User: The target is the mutator MutT protein from Providencia: MAKFFPVKRQEEGKIMSNPQYVVVGVGVLITNRQGQILVGKRSSKHAPYWSIFGGHVDPGESFEACAIREIKEEIGIDITSPTVFGISNNVETFRQEGKHTVSICMHVEYNGTVAPQIMETDKCENLLWISPTDPLPEPHFEASRNAIDLWLTQRFYHQPI

The starting binder is a 63-residue minibinder: MRELTPEERRAVDRGREFLAAHGLGEEMLDAFSRLAAYLLPHGRELTEADAEAFLERFRRYAR

Here is the predicted structure of the unmutated complex.
């Protein structure tokens, strides 16, 4: 059991709403030999978003282990040696959805023979390899857009807003 | 990553000139050059449309 229980406080009519903590996740930018990036169309109760794959870091888990675990769980492939290239502070997502994450942006080139597959069909409905210079499919998740932009411009961090 | 051919280098220079003419600063011109250096070894040709797409996508990061 994680020890990060939210501390409840009086908010403007949103009792029992969002956690009081900022959560750390990874976003995994997977490239192929053609220089394309893998994204998926996620199912969401609020809005379906296109995004790179990833998830929250578990207590005691390295970013690399998290990336490997999440990618196997979500799209069924084994990646090796993902590397950190940036961070995204997802404040706009917090303003709009009340969930605040910081994403550790990770990159890996995948050249394996097993094709990515949707393993969680109730959470993801499509996979797409996109060229990084083409328009991103919309609507696109903030953390994913930020990670892609950081990787393309080789910057570690863009100030939010 | 491999070295750019002279033709490829000229294409990068043309893209940089286009972006500069549209007000992007040196930091973003360098970012465009790095993107081009990534694309070309992966078999992508660098076209005028790539510079236009870069401008449209990254204009929101201009100061």

Which part of the target is involved?

Expert: The site spans the target's strand and loop residues from Thr31 to Gly35, Glu109 on another strand, the loop from Pro132 to Leu136, and a helix and tail from Arg145 to Ile161. Every structure and binding outcome here is computed, with nothing measured. Each mutant is compared with the incumbent, the best design so far.

User: H42R replaces a loop histidine in the starting binder, which has no reliably placed contacts. Is it correct to say that this mutant outperforms the start?

Expert: Correct; it is predicted to outperform it and becomes the incumbent. Arg42 forms a salt bridge with the target's Glu109, hydrogen-bonds to the backbone of its Arg33, and rests against that residue and Gln34. A long, positive side chain probably provides an anchor that histidine cannot.

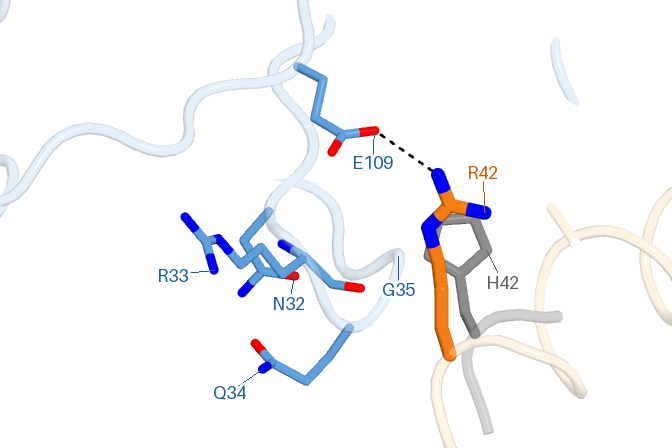
H42R beside the target's Arg33, Gln34 and Glu109, with the old side chain gray, the new one orange and target residues blue. The close-ups each come from a single predicted structure, whose polar contacts are dashed; the text follows the consensus of the predictions, so the two can differ.

User: Binder Arg57, in helix 3, lies against the target's Leu136 and Leu152 and pairs with its Asp149. Is R57I an improvement?

Expert: No, it is a large predicted step backward, and the binder has no dependable placement. Isoleucine is greasy but short and uncharged, so it presumably cannot both cover the leucines and engage the aspartate.

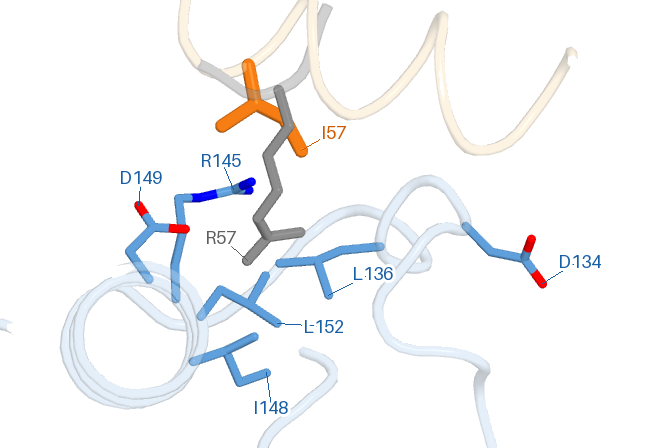
R57I laid onto the earlier pose, near the target's Leu136, Asp149 and Leu152.

User: The binder's loop residue Arg44 hydrogen-bonds to the target's Ser131. True or false: R44A would outperform the incumbent.

Expert: False, the two are predicted to roughly tie, so the arginine stays. Ala44 makes no lasting target contact, which suggests that the bond to Ser131 contributes little.

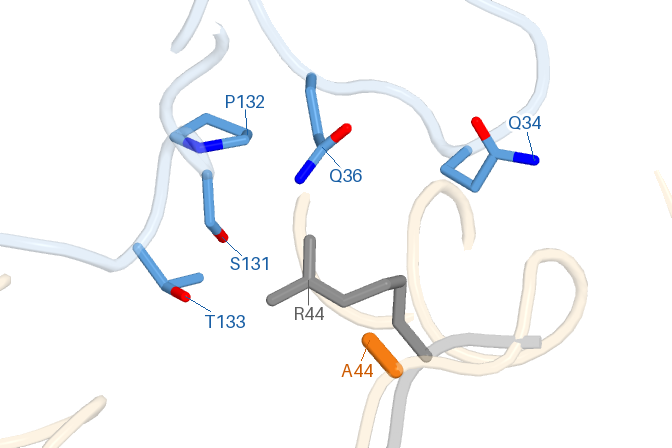
R44A near the target's Ser131, Pro132 and Thr133.

User: Binder Leu35, in helix 2, sits against the target's Pro132 and Leu152. Does L35V lose or gain affinity?

Expert: It loses predicted affinity, and the pose becomes uncertain. Valine probably falls short of this nonpolar patch, and its branching near the backbone also suits a helix less well.

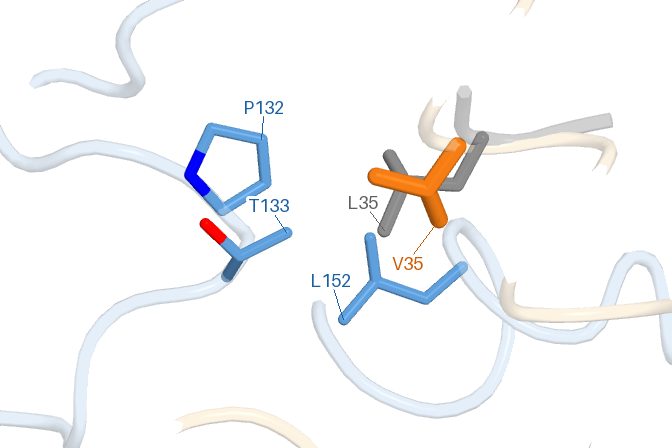
L35V with the target's Pro132, Thr133 and Leu152.

User: Binder Met28, also in helix 2, touches the target's Thr153. Is M28A predicted to be the better binder?

Expert: Yes, predicted better, and it takes over as incumbent. Ala28 has no persistent target contact, but other binder residues resettle. Ala31 moves from the target's Thr153 to Gln154, Tyr38 trades contact with Gly35 for a hydrogen bond to Glu109, Ala53 meets Thr133, and Leu35 leaves Pro132. The gain may come from this rearrangement.

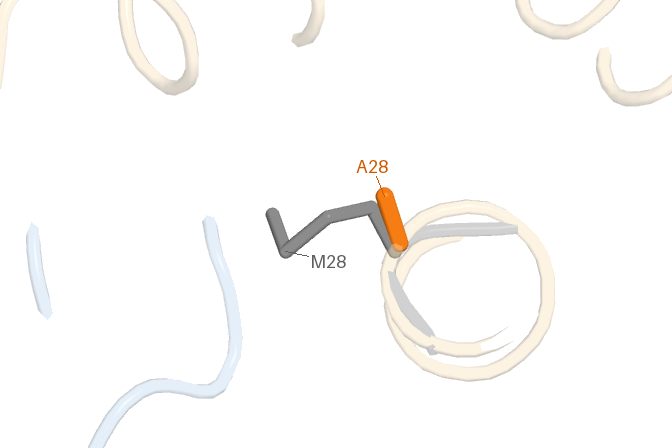
M28A with the old binder laid onto the new pose, and no target residue near enough to be drawn.

User: A28M+A53N+Y61F restores the methionine and changes helix 3, where binder Ala53 touches the target's Thr133, and Tyr61 hydrogen-bonds to its Asp149 while leaning on that residue, His158 and Ile161. Is it correct to say that this outperforms the incumbent?

Expert: Correct; it is predicted to do better, and all three replacements carry forward. Met28 regains the target's Thr153, Asn53 hydrogen-bonds to the Thr133 backbone and rests on Pro135, and Phe61 only grazes His158.

The pose shifts too. Binder Glu27 pairs with the target's Arg155, Arg34 bonds to Gln154, and Leu35 returns to Pro132, while Ala31 leaves Gln154 and Tyr38 loses its bonds to Thr31 and Glu109. The new polar links may explain the gain, but no single replacement can take the credit.

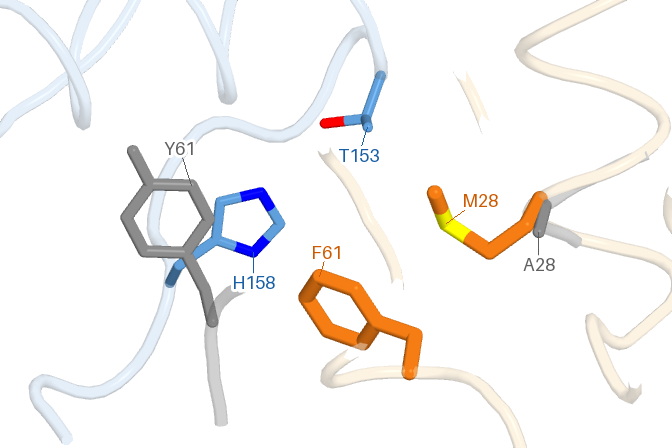
Y61F and A28M near the target's His158 and Thr153, with the old binder laid onto the new pose.

User: Binder Met28 touches the target's Thr153, Leu35 covers its Pro132, Thr133 and Leu152, and Arg60 in helix 3 pairs with its Asp149 and contacts Ile161. Is M28I+L35F+R60F an improvement?

Expert: No, the prediction is a big step backward. Ile28 hardly reaches the target's Thr153, Phe35 keeps the leucine's partners, and Phe60 holds no stable contact. Binder Phe54 gains the target's Thr133, but Arg44 and Asp50 lose contacts there, and Leu39 leaves Pro132. The missing salt bridge or the bulkier ring at 35 could be responsible; this mutant cannot separate the causes.

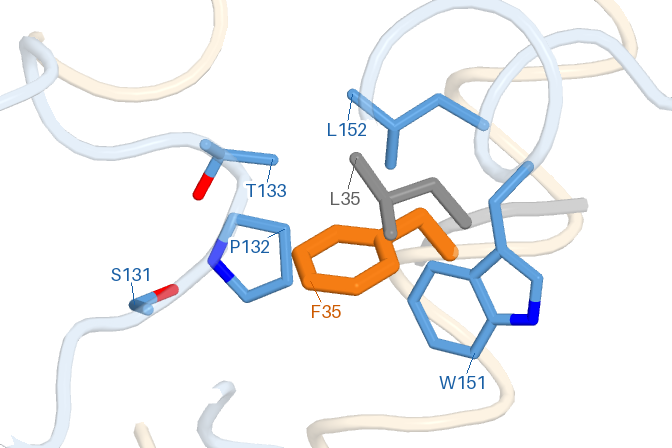
L35F among the target's Pro132, Thr133 and Leu152.

User: Binder Ala31, in helix 2, rests on the target's Thr153. True or false: A31G would outperform the incumbent.

Expert: False, it is expected to underperform badly. Gly31 merely brushes the target's Leu152 and Thr153. Binder Glu27 gains packing against the target's Arg155, but Arg44 loses its salt bridge to Asp134. Glycine likely both removes a useful methyl group and loosens the helix.

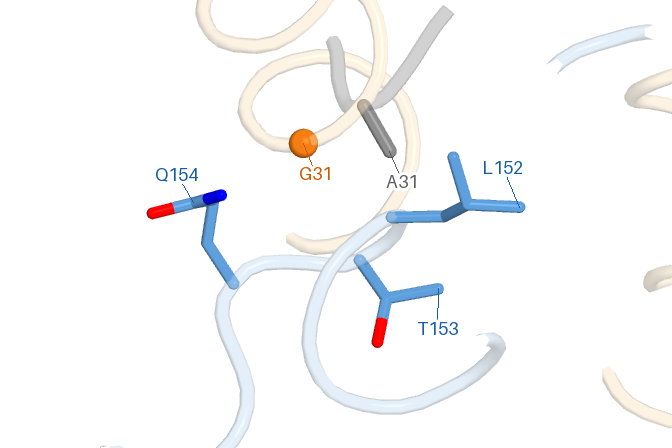
A31G facing the target's Leu152, Thr153 and Gln154.

User: In helix 2, binder Arg34 hydrogen-bonds to the target's Thr153 backbone and Gln154, and Leu39 contacts its Gly35 and Pro132. Binder Asn53 holds the target's Thr133 backbone and Pro135. Does R34T+L39Q+N53K lose or gain affinity?

Expert: It loses a great deal of predicted affinity, and no trustworthy pose emerges. Threonine is much shorter than arginine, glutamine puts a polar group at a nonpolar contact, and lysine lacks asparagine's compact amide. Any of these could contribute.

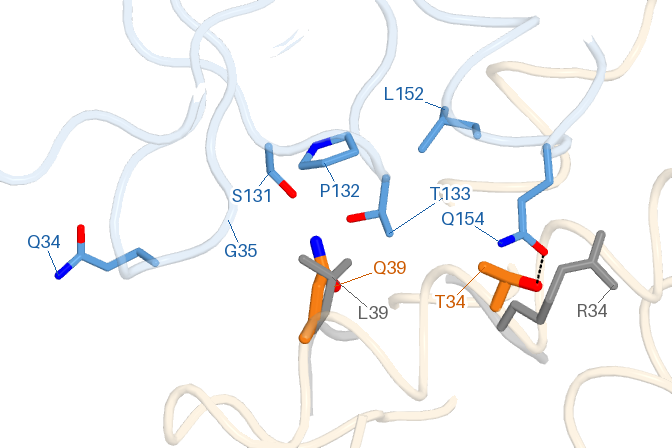
L39Q and R34T near the target's Gly35, Pro132 and Gln154.

User: Binder Leu39 touches the target's Gly35 and Pro132, Arg42 engages its Arg33, Gln34 and Glu109, and Arg57 lies along its Leu136 and Leu152. Is L39T+R42S+R57Y predicted to be the better binder?

Expert: No, predicted far worse, with no convincing docked position. Removing two arginines and shrinking a leucine probably weakens several parts of the interface at once, though their shares are unknown.

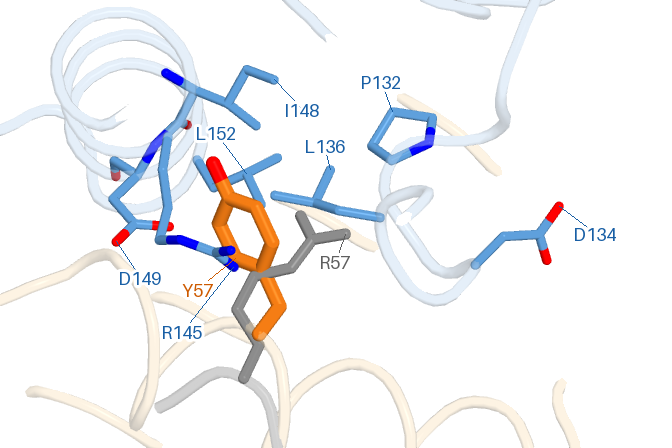
R57Y laid onto the earlier pose, near the target's Leu136, Asp149 and Leu152.

User: R34L changes only binder Arg34, which bonds to the target's Thr153 backbone and to Gln154, and also leans on that glutamine. Is it correct to say that it outperforms the incumbent?

Expert: Incorrect; it underperforms heavily in the prediction, and its placement is unresolved. Leucine suits a helix but has no side-chain hydrogen-bond donor, so arginine's reach and polar tip appear to matter here.

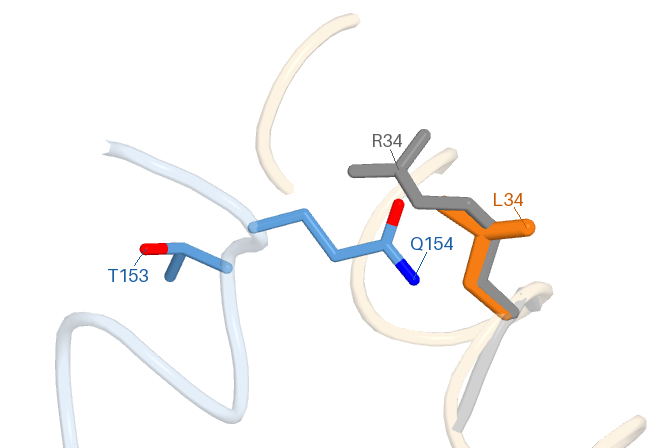
R34L laid onto the earlier pose, beside the target's Thr153 and Gln154.

User: Binder Asp50, in helix 3, touches and hydrogen-bonds to the target's Thr133, close to the like charge of its Asp134. Is D50H an improvement?

Expert: No, it is a major predicted step backward. His50 still touches the target's Thr133 but loses the hydrogen bond. Binder Asn53 gains a bond to the target's Asp134 backbone, while Arg44 loses its links to Thr133 and Asp134. Aspartate's fit against the threonine seems to outweigh any repulsion.

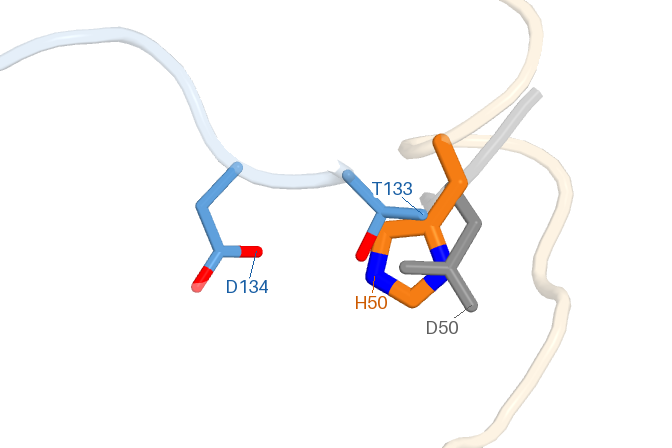
D50H next to the target's Thr133 and Asp134.

User: Binder Arg44 now hydrogen-bonds to the target's Ser131 and Thr133 and pairs with its Asp134. True or false: R44N would outperform the incumbent.

Expert: True, it is predicted to outperform it and becomes the new incumbent. Asn44 gives up those partners and hydrogen-bonds to the backbone of the target's Gln34. Given the earlier tie with alanine, the arginine's contacts look dispensable, and a short amide may secure this loop better.

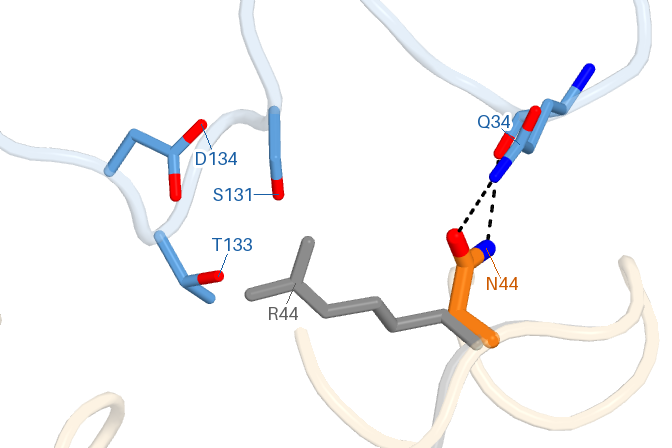
R44N with the target's Gln34, Ser131, Thr133 and Asp134.

User: Binder Leu35 still covers the target's Pro132, Thr133 and Leu152. Does L35M lose or gain affinity?

Expert: Its predicted affinity drops sharply. Met35 keeps the target's Thr133 and Leu152 but loses Pro132, while binder Ala31 gains contact with Thr153. Since valine also does worse, the patch seems to need leucine's particular length and branching.

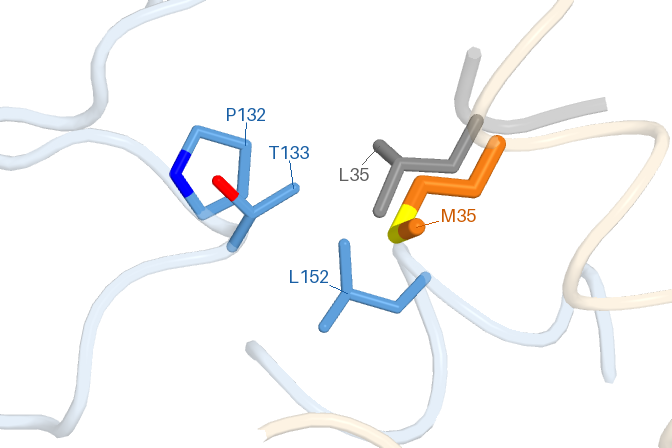
L35M against the target's Pro132, Thr133 and Leu152.

User: Binder Arg42 bonds to the target's Arg33 backbone, touches its Gln34 and pairs with its Glu109. Is R42V predicted to be the better binder?

Expert: No, predicted much worse. Val42 retains only the contact with the target's Gln34. Together with the original histidine, this points to the salt bridge and backbone bond as the source of arginine's value.

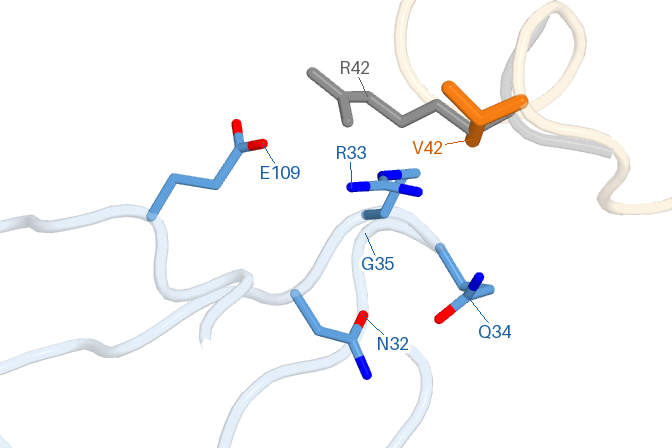
R42V near the target's Arg33, Gln34 and Glu109.

User: Binder Leu35 sits on the target's Pro132, Thr133 and Leu152. Binder Arg57 and Arg60 both pair with its Asp149, the former also touching Leu136 and Leu152, the latter Ile161. Is it correct to say that L35F+R57K+R60K outperforms the incumbent?

Expert: Incorrect; it is predicted to fall far behind, without a settled pose. Lysine keeps the charge but lacks arginine's flat, multiply bonding tip. The phenylalanine could equally be at fault, so the lysines' effect remains open.

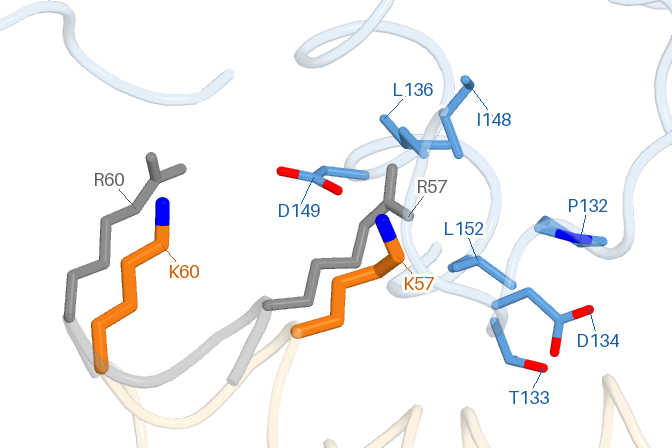
R57K and R60K near the target's Leu136, Asp149 and Leu152.

User: Is R57Y alone an improvement, given that binder Arg57 spans the target's Leu136 and Leu152 and pairs with its Asp149?

Expert: No, it is a large step backward in the prediction. Tyr57 hydrogen-bonds to the target's Asp134 backbone and touches Asp149 and Leu152, but the salt bridge and the Leu136 contact disappear. As with isoleucine, a neutral side chain apparently cannot do both of arginine's jobs.

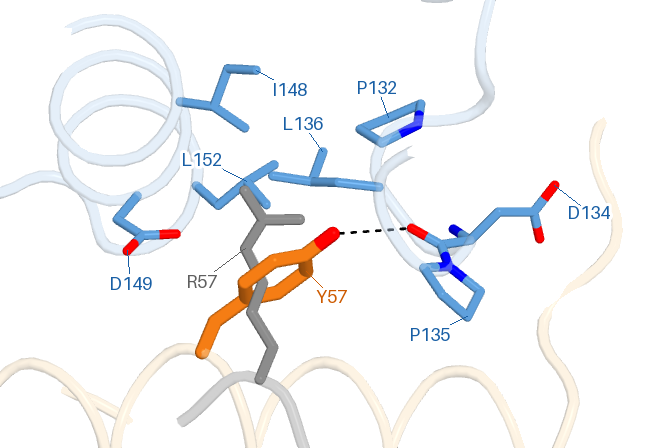
R57Y among the target's Asp134, Leu136, Asp149 and Leu152.

User: Which design is best overall?

Expert: The one carrying H42R+R44N+A53N+Y61F, which has a confidently modelled interface and is predicted to bind far better than the start: MRELTPEERRAVDRGREFLAAHGLGEEMLDAFSRLAAYLLPRGNELTEADAENFLERFRRFAR

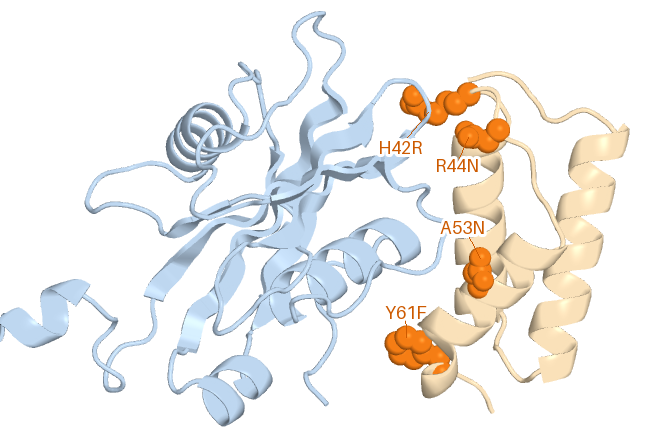
The final complex, with the target pale blue, the binder pale orange and side chains that differ from the start as orange spheres.

User: What does this target want from a binder?

Expert: The predictions favor a closely fitted nonpolar center with long polar side chains around it. Binder Leu35 fits the target's Pro132, Thr133 and Leu152, with alanine preferred to glycine at nearby position 31. Arginine is favored at binder position 42 for the target's Glu109 and Arg33 backbone, at 57 for Asp149 and the neighboring leucines, and at 34 for Gln154 and the Thr153 backbone. Short polar residues suit binder positions 44 and 50, with asparagine reaching the target's Gln34 backbone and aspartate its Thr133.

Binder Leu39, Asn53, Arg60 and Phe61 also make contacts, but change only in combinations, so their individual worth is uncertain. Glu27, Tyr38 and Phe58 touch the target but are untested, and Met28 appears dispensable in at least one setting.

The predictions argue against neutral replacements for the arginines at 34, 42 and 57, reshaping Leu35, glycine at 31, and trading Asp50 for histidine just to remove a like charge.